The target is TsaB from Chitinophagaceae, the tRNA (adenosine(37)-N6)-threonylcarbamoyltransferase complex dimerization subunit type 1.

Target sequence: MSYILNIHIATETAIINIIKDGKILGTFTNNDTKQHASFLHTAIRELLQTHEVDIKKLSAVGVSAGPGSYTGIRVGLSTAKGLCYALHIPLITFNSLELMALSAIVAIGDAEALYCPMIDARRMEVYAALYDYKLLEIAPPSAMVVDENSFADILHSKKIYFTGSGIDKFKTITKNINSVFINCRISSESLCSVSWKKYYKKEFENIPYAQPLYIKDFYTILKR

Starting minibinder sequence: MIKIEGLTKEEAEKFAIQMGKDLAESYPNFRQEESESKDEDGEYFYLSYESDEEDFDYEFKLD

Predicted complex (target, then binder):
């Protein structure tokens, strides 16, 4: 019997679920970004109570480490680390872009296409990654400024499904017929699938070193 | 205020230790405050963190 509490409050759709042996037991979802903090305040206790799950029976806690809302990521990650330490259970982290890609793959089902989740970043940038139908990372998470030449070599021969809050910056400048823009929200099922896979593969984080995903962590000299 | 139920006081204190370590690395001037109370519904442990950038508040209804 494996109970996993999963917390995703990093993007516009917030999801907290509990899974039992790889199956969703219960889900709380919130799509109102003004209420994410309020949502978290009661969601954990209510979800466990509704499904009669003793918190001490949790086998792991999963949490999105980003990219996305910095406040949501920090609150979620700190809560998950605290629970894991208190209960002596493993911590699992999720990449928001990977969850978005999996949700799009399941919704669309085009095995010949690539999937490009985009999260709006400040200024002229997006956070983006590129995945194939099997969720293999074709291009790793990066911060980028999109222009008319973005993905041009790949778009020459392959369809790409673009999704997420960042697509508006790219949607109006590309004219390639292989660029397909979709509205796809992260699903509780995708959170369950990634969480369970990491759990049975024992892909756990070291609690002292788990931190928000920094896409552009290329200047770390100040650590001295 | 994030509400958590079912931990013992020792487990809630371990939660507080982990949070303090994590926040000390991220926020140089954070403050941590702890308090306890008891009412007709049970015993409670309260944990409050305050920094220049973030505030975190937890209510633990103890087992």
């Amino acid at each position: 019997m494996s109970y996993i509490l999963n917390i995703h409050i990093a993007t516009e759709t917030a999801i907290i679920n509990i899974i039992k042996d790889g199956k969703i037991l219960g889900t709380f979802t919130n799509n109102d970004t003004k209420q994410h903090a309020s949502f978290l305040h009661t969601a954990i206790r209510e979800l466990l109570q509704t499904h009669e799950v003793d918190i001490k029976k949790l086998s792991a806690v999963g949490v999105s480490a980003g990219p996305g809302s910095y406040t949501g990521i920090r609150v979620g990650l700190s809560t998950a680390k605290g629970l894991c330490y208190a209960l002596h259970i493993p911590l699992i982290t999720f990449n928001s872009l990977e969850l978005m890609a999996l949700s799009a793959i399941v919704a669309i089902g085009d095995a010949e296409a690539l999937y490009c989740p985009m999260i709006d970043a400040r200024r002229m940038e997006v956070y983006a990654a590129l995945y194939d139908y099997k969720l293999l990372e074709i291009a790793p998470p990066s911060a980028m400024v999109v222009d008319e030449n973005s993905f041009a070599d790949i778009l020459h021969s392959k369809k790409i499904y673009f999704t997420g809050s960042g697509i508006d910056k790219f949607k109006t400048i590309t004219k390639n017929i292989n660029s397909v823009f979709i509205n796809c929200r992260i699903s509780s099922e995708s959170l369950c699938s990634v969480s369970w896979k990491k759990y049975y593969k024992k892909e756990f984080e070291n609690i002292p070193y788990a931190q928000p995903l920094y896409i552009k962590d290329f200047y770390t000299i100040l650590k001295r | 205020m994030i509400k958590i139920e079912g931990l013992t006081k020792e487990e809630a204190e371990k939660f507080a230790i982990q949070m303090g370590k994590d926040l000390a690395e991220s926020y140089p001037n954070f403050r941590q405050e702890e308090s306890e109370s008891k009412d007709e519904d049970g015993e409670y442990f309260y944990l409050s963190y305050e920094s220049d950038e973030e505030d975190f508040d937890y209510e633990f209804k103890l087992d």

All structures here are computer models, and every effect on binding is predicted from them rather than measured.

How does the binder mutation p.Gln18Met change binding? It is predicted to boost binding greatly. In the binder's first helix, Gln18 rests against the target's Lys81, Gly82 and Tyr85. Methionine keeps these neighbors and also reaches the target's Ile207, while binder Lys3 picks up target Thr42. A flexible, nonpolar chain probably suits this patch better than an amide, which must shed water to lie there. This variant becomes the running best.

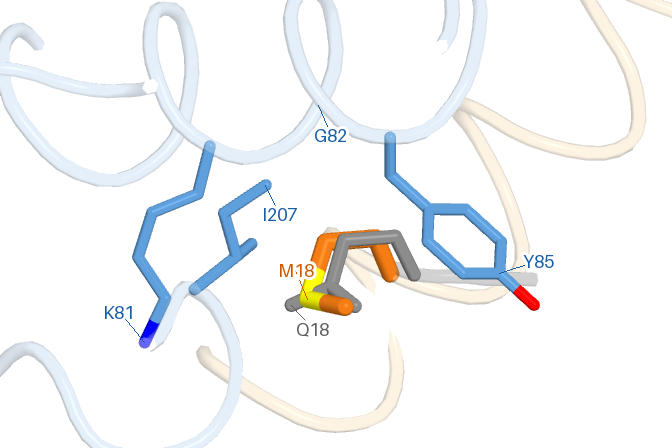
The p.Gln18Met site with target Lys81, Gly82, Tyr85 and Ile207, showing the old side chain in gray, the new one in orange and target residues in blue. In every panel, a dashed line is a polar contact in that particular model; only those that persist from model to model count as bonds in the text.

Does p.Phe56Ile make a better binder? No, it is predicted to be comparable. On the binder's fourth strand, Phe56 lies against target Arg74 and Val75, whereas isoleucine touches only Val75. A smaller hydrophobic group appears to be enough here. The running best keeps Phe56.

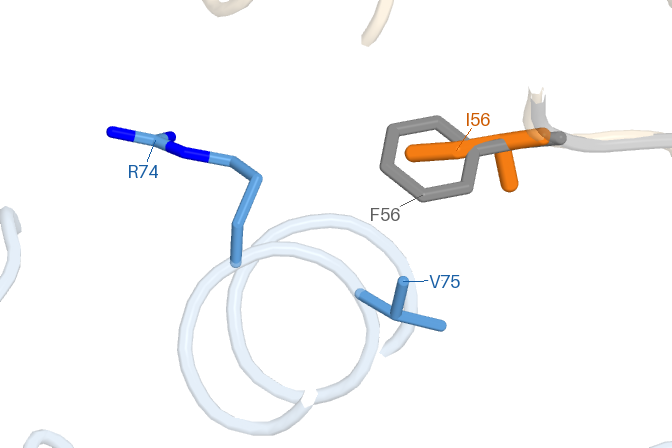
The p.Phe56Ile site with target Arg74 and Val75.

What impact does p.Glu11Gln have on binding strength? Predicted strength is essentially unaffected. Removing this charge from the first helix gives up a salt bridge to target Lys56 but retains contact with target Ala86. The backbone of binder Gly6 gains a hydrogen bond to Lys56, which may compensate. The running best is unchanged.

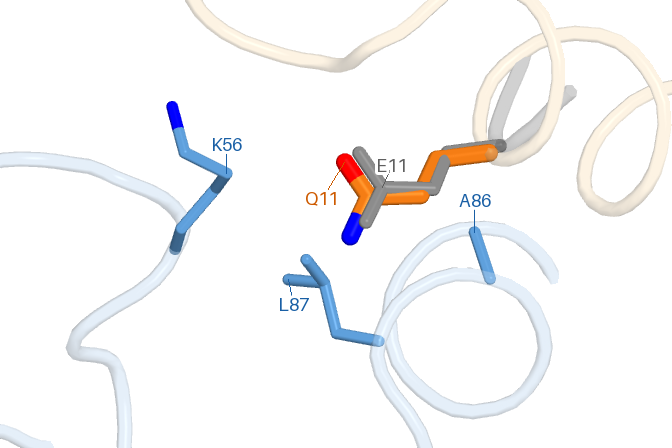
The p.Glu11Gln site with target Lys56, Ala86 and Leu87.

Does p.Phe15Tyr compromise binding? Yes, predicted binding suffers badly. From the first helix, Phe15 sits against the target's Thr79, Gly82 and Leu83, and tyrosine no longer touches Thr79. The binder's first strand also loses its packing on target Leu40, and the backbone hydrogen bonds from binder Met1 and Lys3 to target His41 disappear. The added hydroxyl probably fits poorly in this close, largely nonpolar site, disturbing the interface beyond it. Phe15 stays.

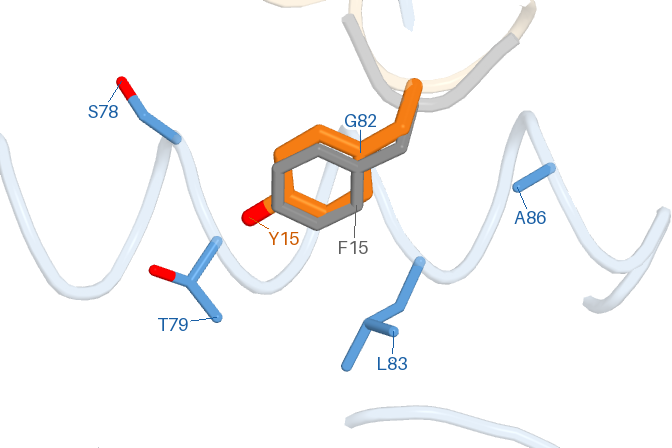
The p.Phe15Tyr site with target Ser78, Thr79, Gly82, Leu83 and Ala86.

Does p.Lys14Tyr raise, lower or preserve binding? The prediction is that it lowers it. Like lysine, tyrosine at this helix position lies against target Tyr85 and Ala86, and it adds target His88. However, binder Phe15 loses target Thr79, and binder Met18 loses target Ile207. The rigid ring may gain its own contact at the expense of its neighbors' fit. Lys14 is retained.

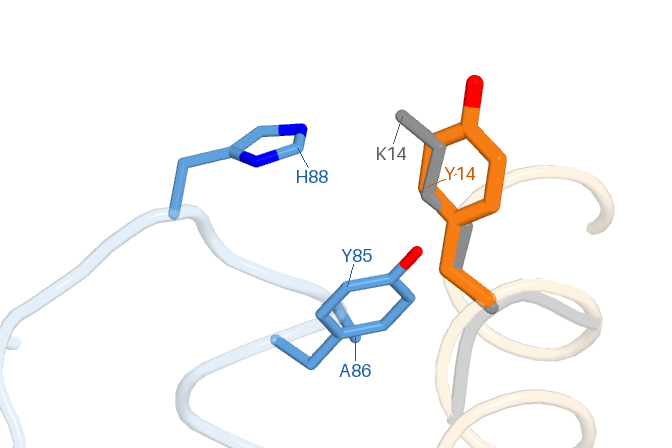
The p.Lys14Tyr site with target Tyr85, Ala86 and His88.

How does p.Glu5Asp/p.Glu11Gln/p.Ile17Glu/p.Phe30Leu change binding? The combination is predicted to boost it. On the first strand, Asp5 preserves glutamate's packing on target Arg45 and hydrogen bond to target Gln49, and adds a salt bridge to Arg45. Binder Glu59 now pairs with that arginine too, while binder Lys3 loses both its like-charge approach to it and its contact with target Thr42.

In the binder's helix, Gln11 again gives up the salt bridge to target Lys56, and Glu17 packs against and hydrogen-bonds to target Tyr85, where isoleucine had no lasting contact. Binder loop position 30 makes no lasting contact with either side chain. Better charge matching around Arg45 is a plausible explanation, but no single mutation can be credited. All four enter the running best.

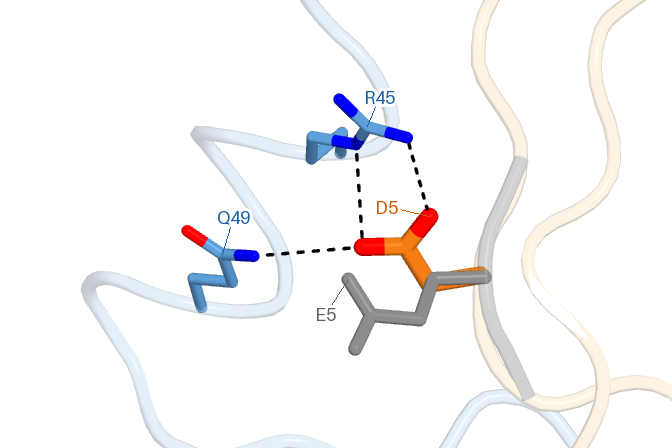
The p.Glu5Asp site with target Arg45 and Gln49.

Is the p.Asp22Glu variant the better binder? No, it is predicted to be worse. From the first helix, Asp22 forms salt bridges with target Arg74 and Lys81 and a hydrogen bond with target Ser78. Glutamate has the same charge but holds on to Lys81 alone. Its extra methylene probably carries the carboxylate past the spot where these partners meet. Asp22 stays.

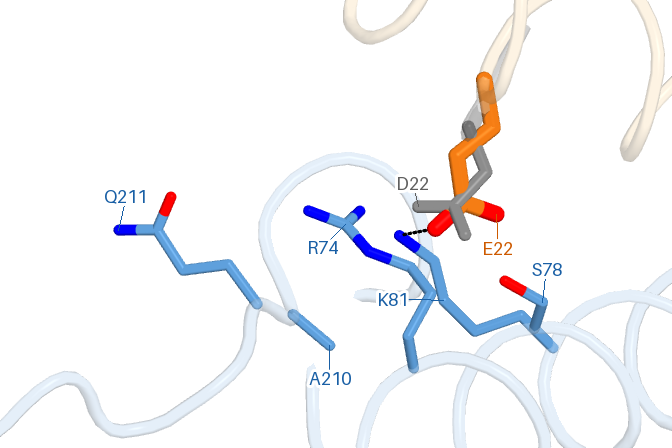
The p.Asp22Glu site with target Arg74, Ser78, Lys81, Ala210 and Gln211.

What is the impact of p.Met19Val? Predicted binding strength increases. Both side chains rest on target Ser78, but with valine, binder Leu23 on the next helical turn reaches that serine as well. The compact side chain may let the helix settle more snugly. Binder Glu17 loses its hydrogen bond to target Tyr85, suggesting that this bond is dispensable. Val19 joins the running best.

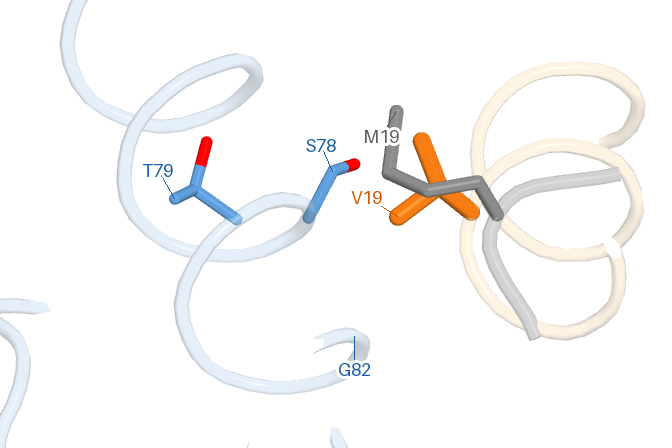
The p.Met19Val site with target Ser78, Thr79 and Gly82.

Does p.Lys14Glu/p.Ile17Val, or more exactly p.Lys14Glu/p.Glu17Val/p.Glu54Tyr/p.Tyr58Pro on the current sequence, compromise binding? Yes, predicted binding falls sharply. Glu14 still lies against target Tyr85 and Ala86 but lacks the hydrogen bond that lysine makes to target His88 in the running best. Val17 loses a faint contact with Tyr85, Tyr54 gives up a loop hydrogen bond to target Thr71, and Pro58 abandons tyrosine's packing and hydrogen bond with target Thr79.

The binder shifts, and although it finds some new polar contacts, its first strand lets go of target Leu40 and His41. Proline lacks a backbone NH and could disrupt the fourth strand, but the blame cannot be assigned within this group. None of these mutations is kept.

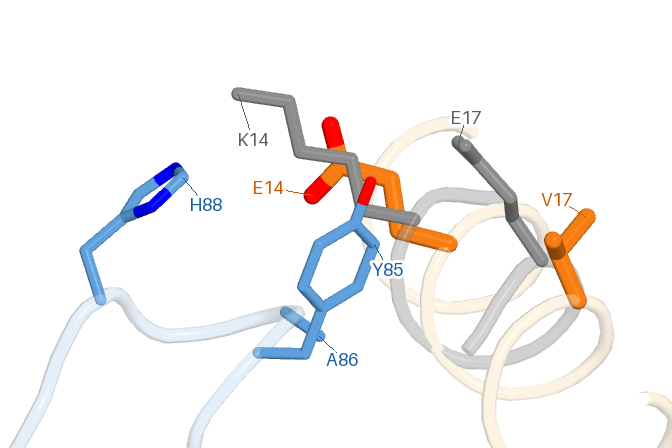
The p.Lys14Glu/p.Glu17Val sites with target Tyr85, Ala86 and His88.

Does p.Tyr58Glu raise, lower or preserve binding? It lowers predicted binding steeply. Glutamate reproduces neither the packing nor the hydrogen bond that this fourth-strand tyrosine offers target Thr79. The binder again shifts and loses its first-strand contacts with target Leu40 and His41, and new contacts with target Lys56, Thr71 and Arg74 do not make up for it. Since this mutation comes alone, it points to Tyr58 as an anchor for the whole arrangement. Tyr58 stays.

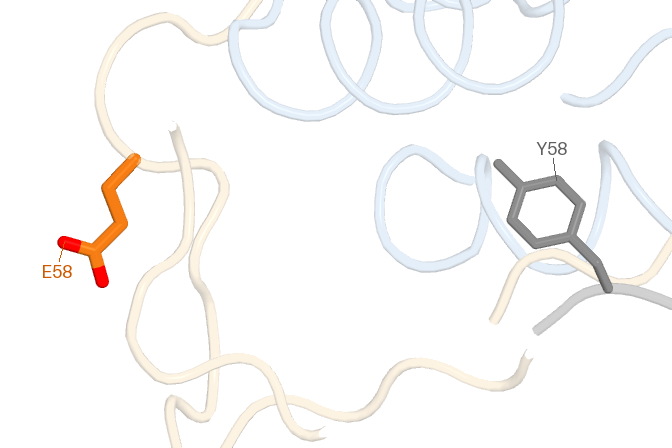
The p.Tyr58Glu site, with the old binder laid onto the new pose and no target residue near enough to draw.

How does p.Asp63Asn change binding? It leaves predicted binding about as it is. The binder's last residue trades packing and a salt bridge with target Lys56 for a glancing contact. A charge pair at a chain end may be worth little, since water competes for both partners. The running best keeps Asp63.

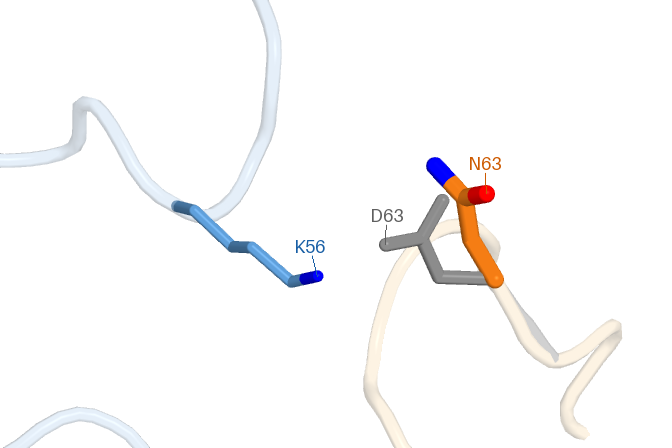
The p.Asp63Asn site with target Lys56.

Does p.Ile2Arg/p.Phe15Val/p.Val19Ile/p.Tyr27Phe make a better binder? No, it is predicted to be far worse. The modelled complex is too uncertain for new contacts to be read. In the running best, binder Ile2 lies against target Leu40 and His41, Phe15 against target Thr79, Gly82 and Leu83, Val19 against target Ser78, and the loop residue Tyr27 against target Tyr70 and Arg74. Putting a charge at position 2 and shrinking position 15 could each spoil hydrophobic packing, but the trial separates none of the changes. The set is discarded.

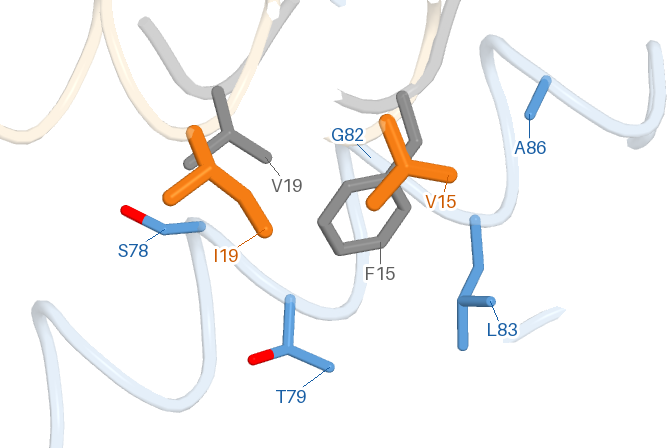
The p.Phe15Val/p.Val19Ile sites with target Ser78, Thr79, Gly82, Leu83 and Ala86.

What impact does p.Lys14Arg have? Binding strength is predicted to be about the same. Arginine retains lysine's contacts with target Tyr85 and Ala86 and its hydrogen bond to target His88. It also packs against His88, and binder Met18 reaches target Pro208, without evident benefit. Set beside the tyrosine result, this suggests that a long, flexible, basic side chain suits the position. Lys14 remains.

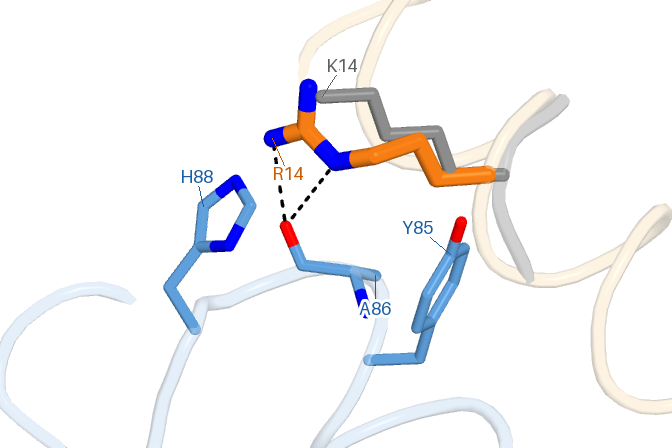
The p.Lys14Arg site with target Tyr85, Ala86 and His88.

Does p.Leu7Phe compromise binding? No, predicted binding is intact. In the binder loop after the first strand, Leu7 touches target Ile55 and Leu87, and phenylalanine extends this to target Leu83 and Ala86. Meanwhile binder Gln11 loses its packing on Ala86, and binder Asp63 its packing on target Lys56. The hydrophobic patch seems to accept either size, with gains and losses perhaps cancelling. Leu7 stays.

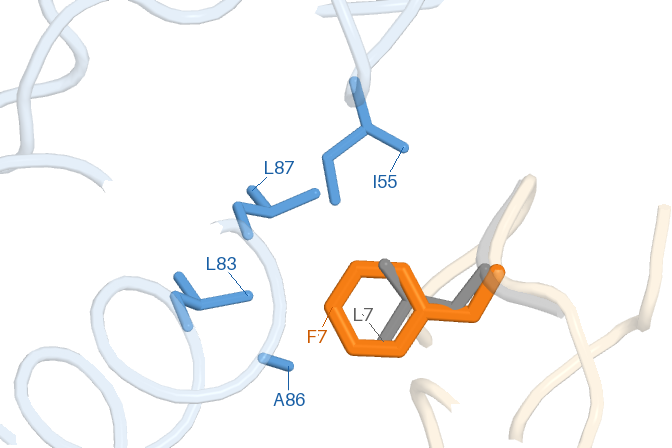
The p.Leu7Phe site with target Ile55, Leu83, Ala86 and Leu87.

Does p.Asp5Glu/p.Leu23Ile/p.Phe56Trp/p.Lys61Leu raise, lower or preserve binding? It is predicted to lower it greatly. Glu5 keeps the salt bridge to target Arg45 and the hydrogen bond to target Gln49, but no longer packs against the arginine. Ile23 loses leucine's contact with target Ser78. On the fourth strand, Trp56 touches target Arg74 as well as Val75, and Leu61 drops a slight contact with Arg45. These modest changes do not explain so large a fall or identify its source. The running best is unchanged.

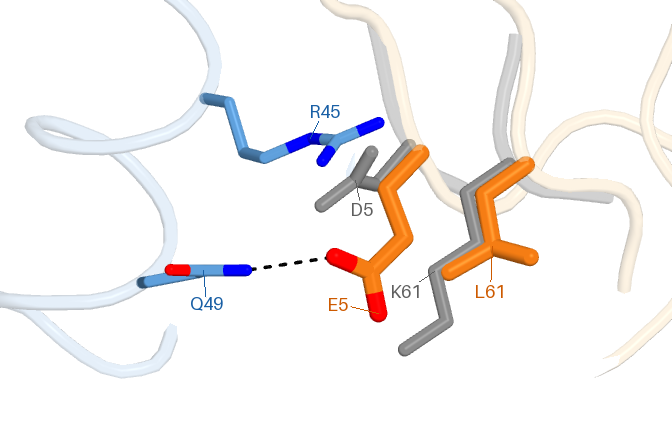
The p.Asp5Glu/p.Lys61Leu sites with target Arg45 and Gln49.

How does p.Lys61Arg change binding? Predicted binding stays much as it is. Lysine on the fourth strand only grazes target Arg45, and arginine puts its positive charge close to that residue. Any repulsion seems mild, perhaps softened by the binder's Asp5 and Glu59. Lys61 is retained.

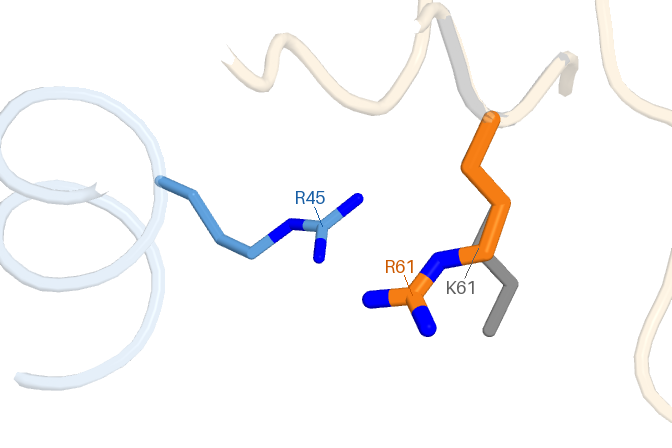
The p.Lys61Arg site with target Arg45.

Is the p.Lys3Val variant the better binder? No, the two are predicted to be comparable. Valine preserves the first strand's backbone hydrogen bond to target His41 and its contact with target Arg45, and adds packing against His41 and target Thr42. Binder Met1 gains packing on His41 as binder Ile2 loses it. The backbone bond, which either residue can supply, probably matters more than the side chain. Lys3 stays.

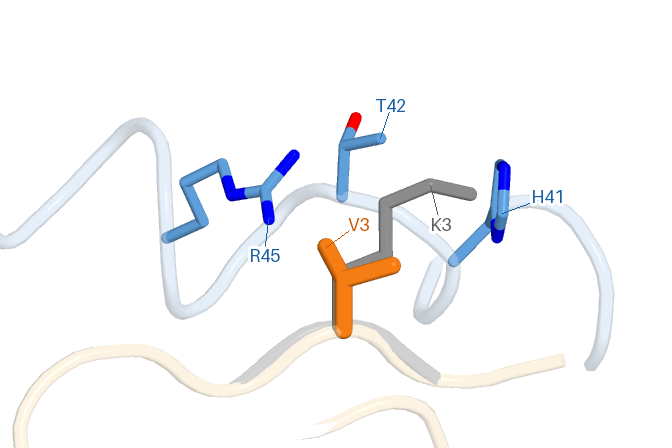
The p.Lys3Val site with target His41, Thr42 and Arg45.

What is the impact of p.Gln11Glu? Predicted binding strength is essentially unaffected. Glutamate restores the salt bridge to target Lys56 and packs against it while still touching target Ala86, and binder Asp63 loses its own packing on that lysine. The swap is thus neutral in both directions, which suggests this charge pair contributes little. Gln11 remains.

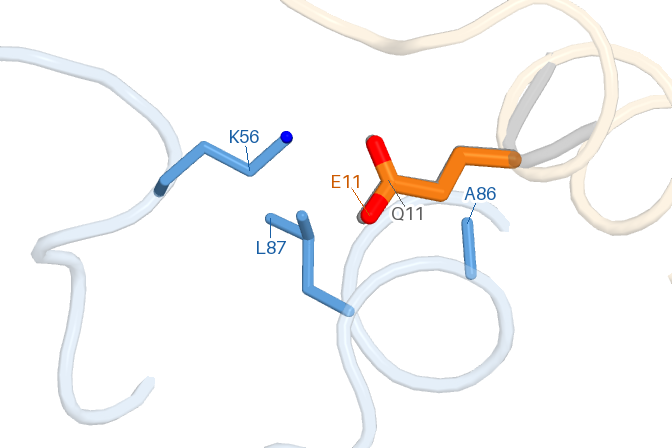
The p.Gln11Glu site with target Lys56, Ala86 and Leu87.

The best design overall carries p.Glu5Asp/p.Glu11Gln/p.Ile17Glu/p.Gln18Met/p.Met19Val/p.Phe30Leu. It is predicted to bind far better than the starting design, and its interface is modelled with confidence.

Final minibinder sequence: MIKIDGLTKEQAEKFAEMVGKDLAESYPNLRQEESESKDEDGEYFYLSYESDEEDFDYEFKLD

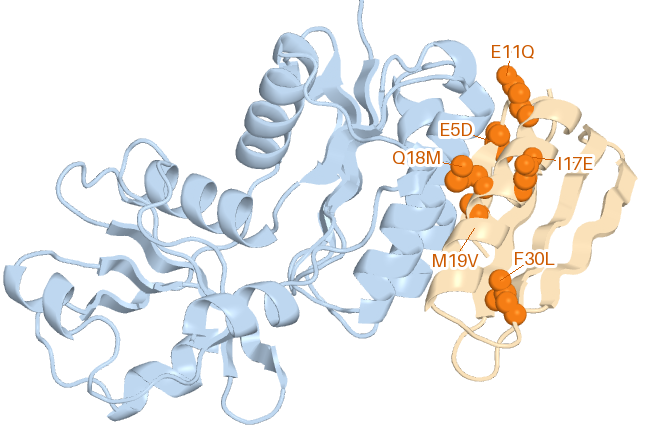
The whole final complex, with the target in pale blue, the binder in pale orange and side chains that differ from the start as orange spheres.

The predictions favor a binder that fits closely along the target helix spanning Arg74 to Leu87. On the binder, that means phenylalanine at 15 against target Gly82 and Leu83, methionine at 18 reaching target Tyr85 and Ile207, and compact valine at 19 over target Ser78. Short, acidic Asp22 meets target Arg74, Ser78 and Lys81, while Tyr58 offers target Thr79 both a ring and a hydrogen bond. The favored models also keep the binder's first strand hydrogen-bonded to target His41 and place acidic residues near target Arg45, although the benefit of those acids is not isolated.

There is predicted latitude at binder positions 7 and 56, which accept the hydrophobic alternatives tried singly, and at 14 and 61, which take lysine or arginine. Position 3 tolerates valine, and either salt bridge to target Lys56 can be given up individually. The predictions argue against tyrosine at binder positions 14 or 15, a longer acid at 22, and glutamate in place of the ring at 58.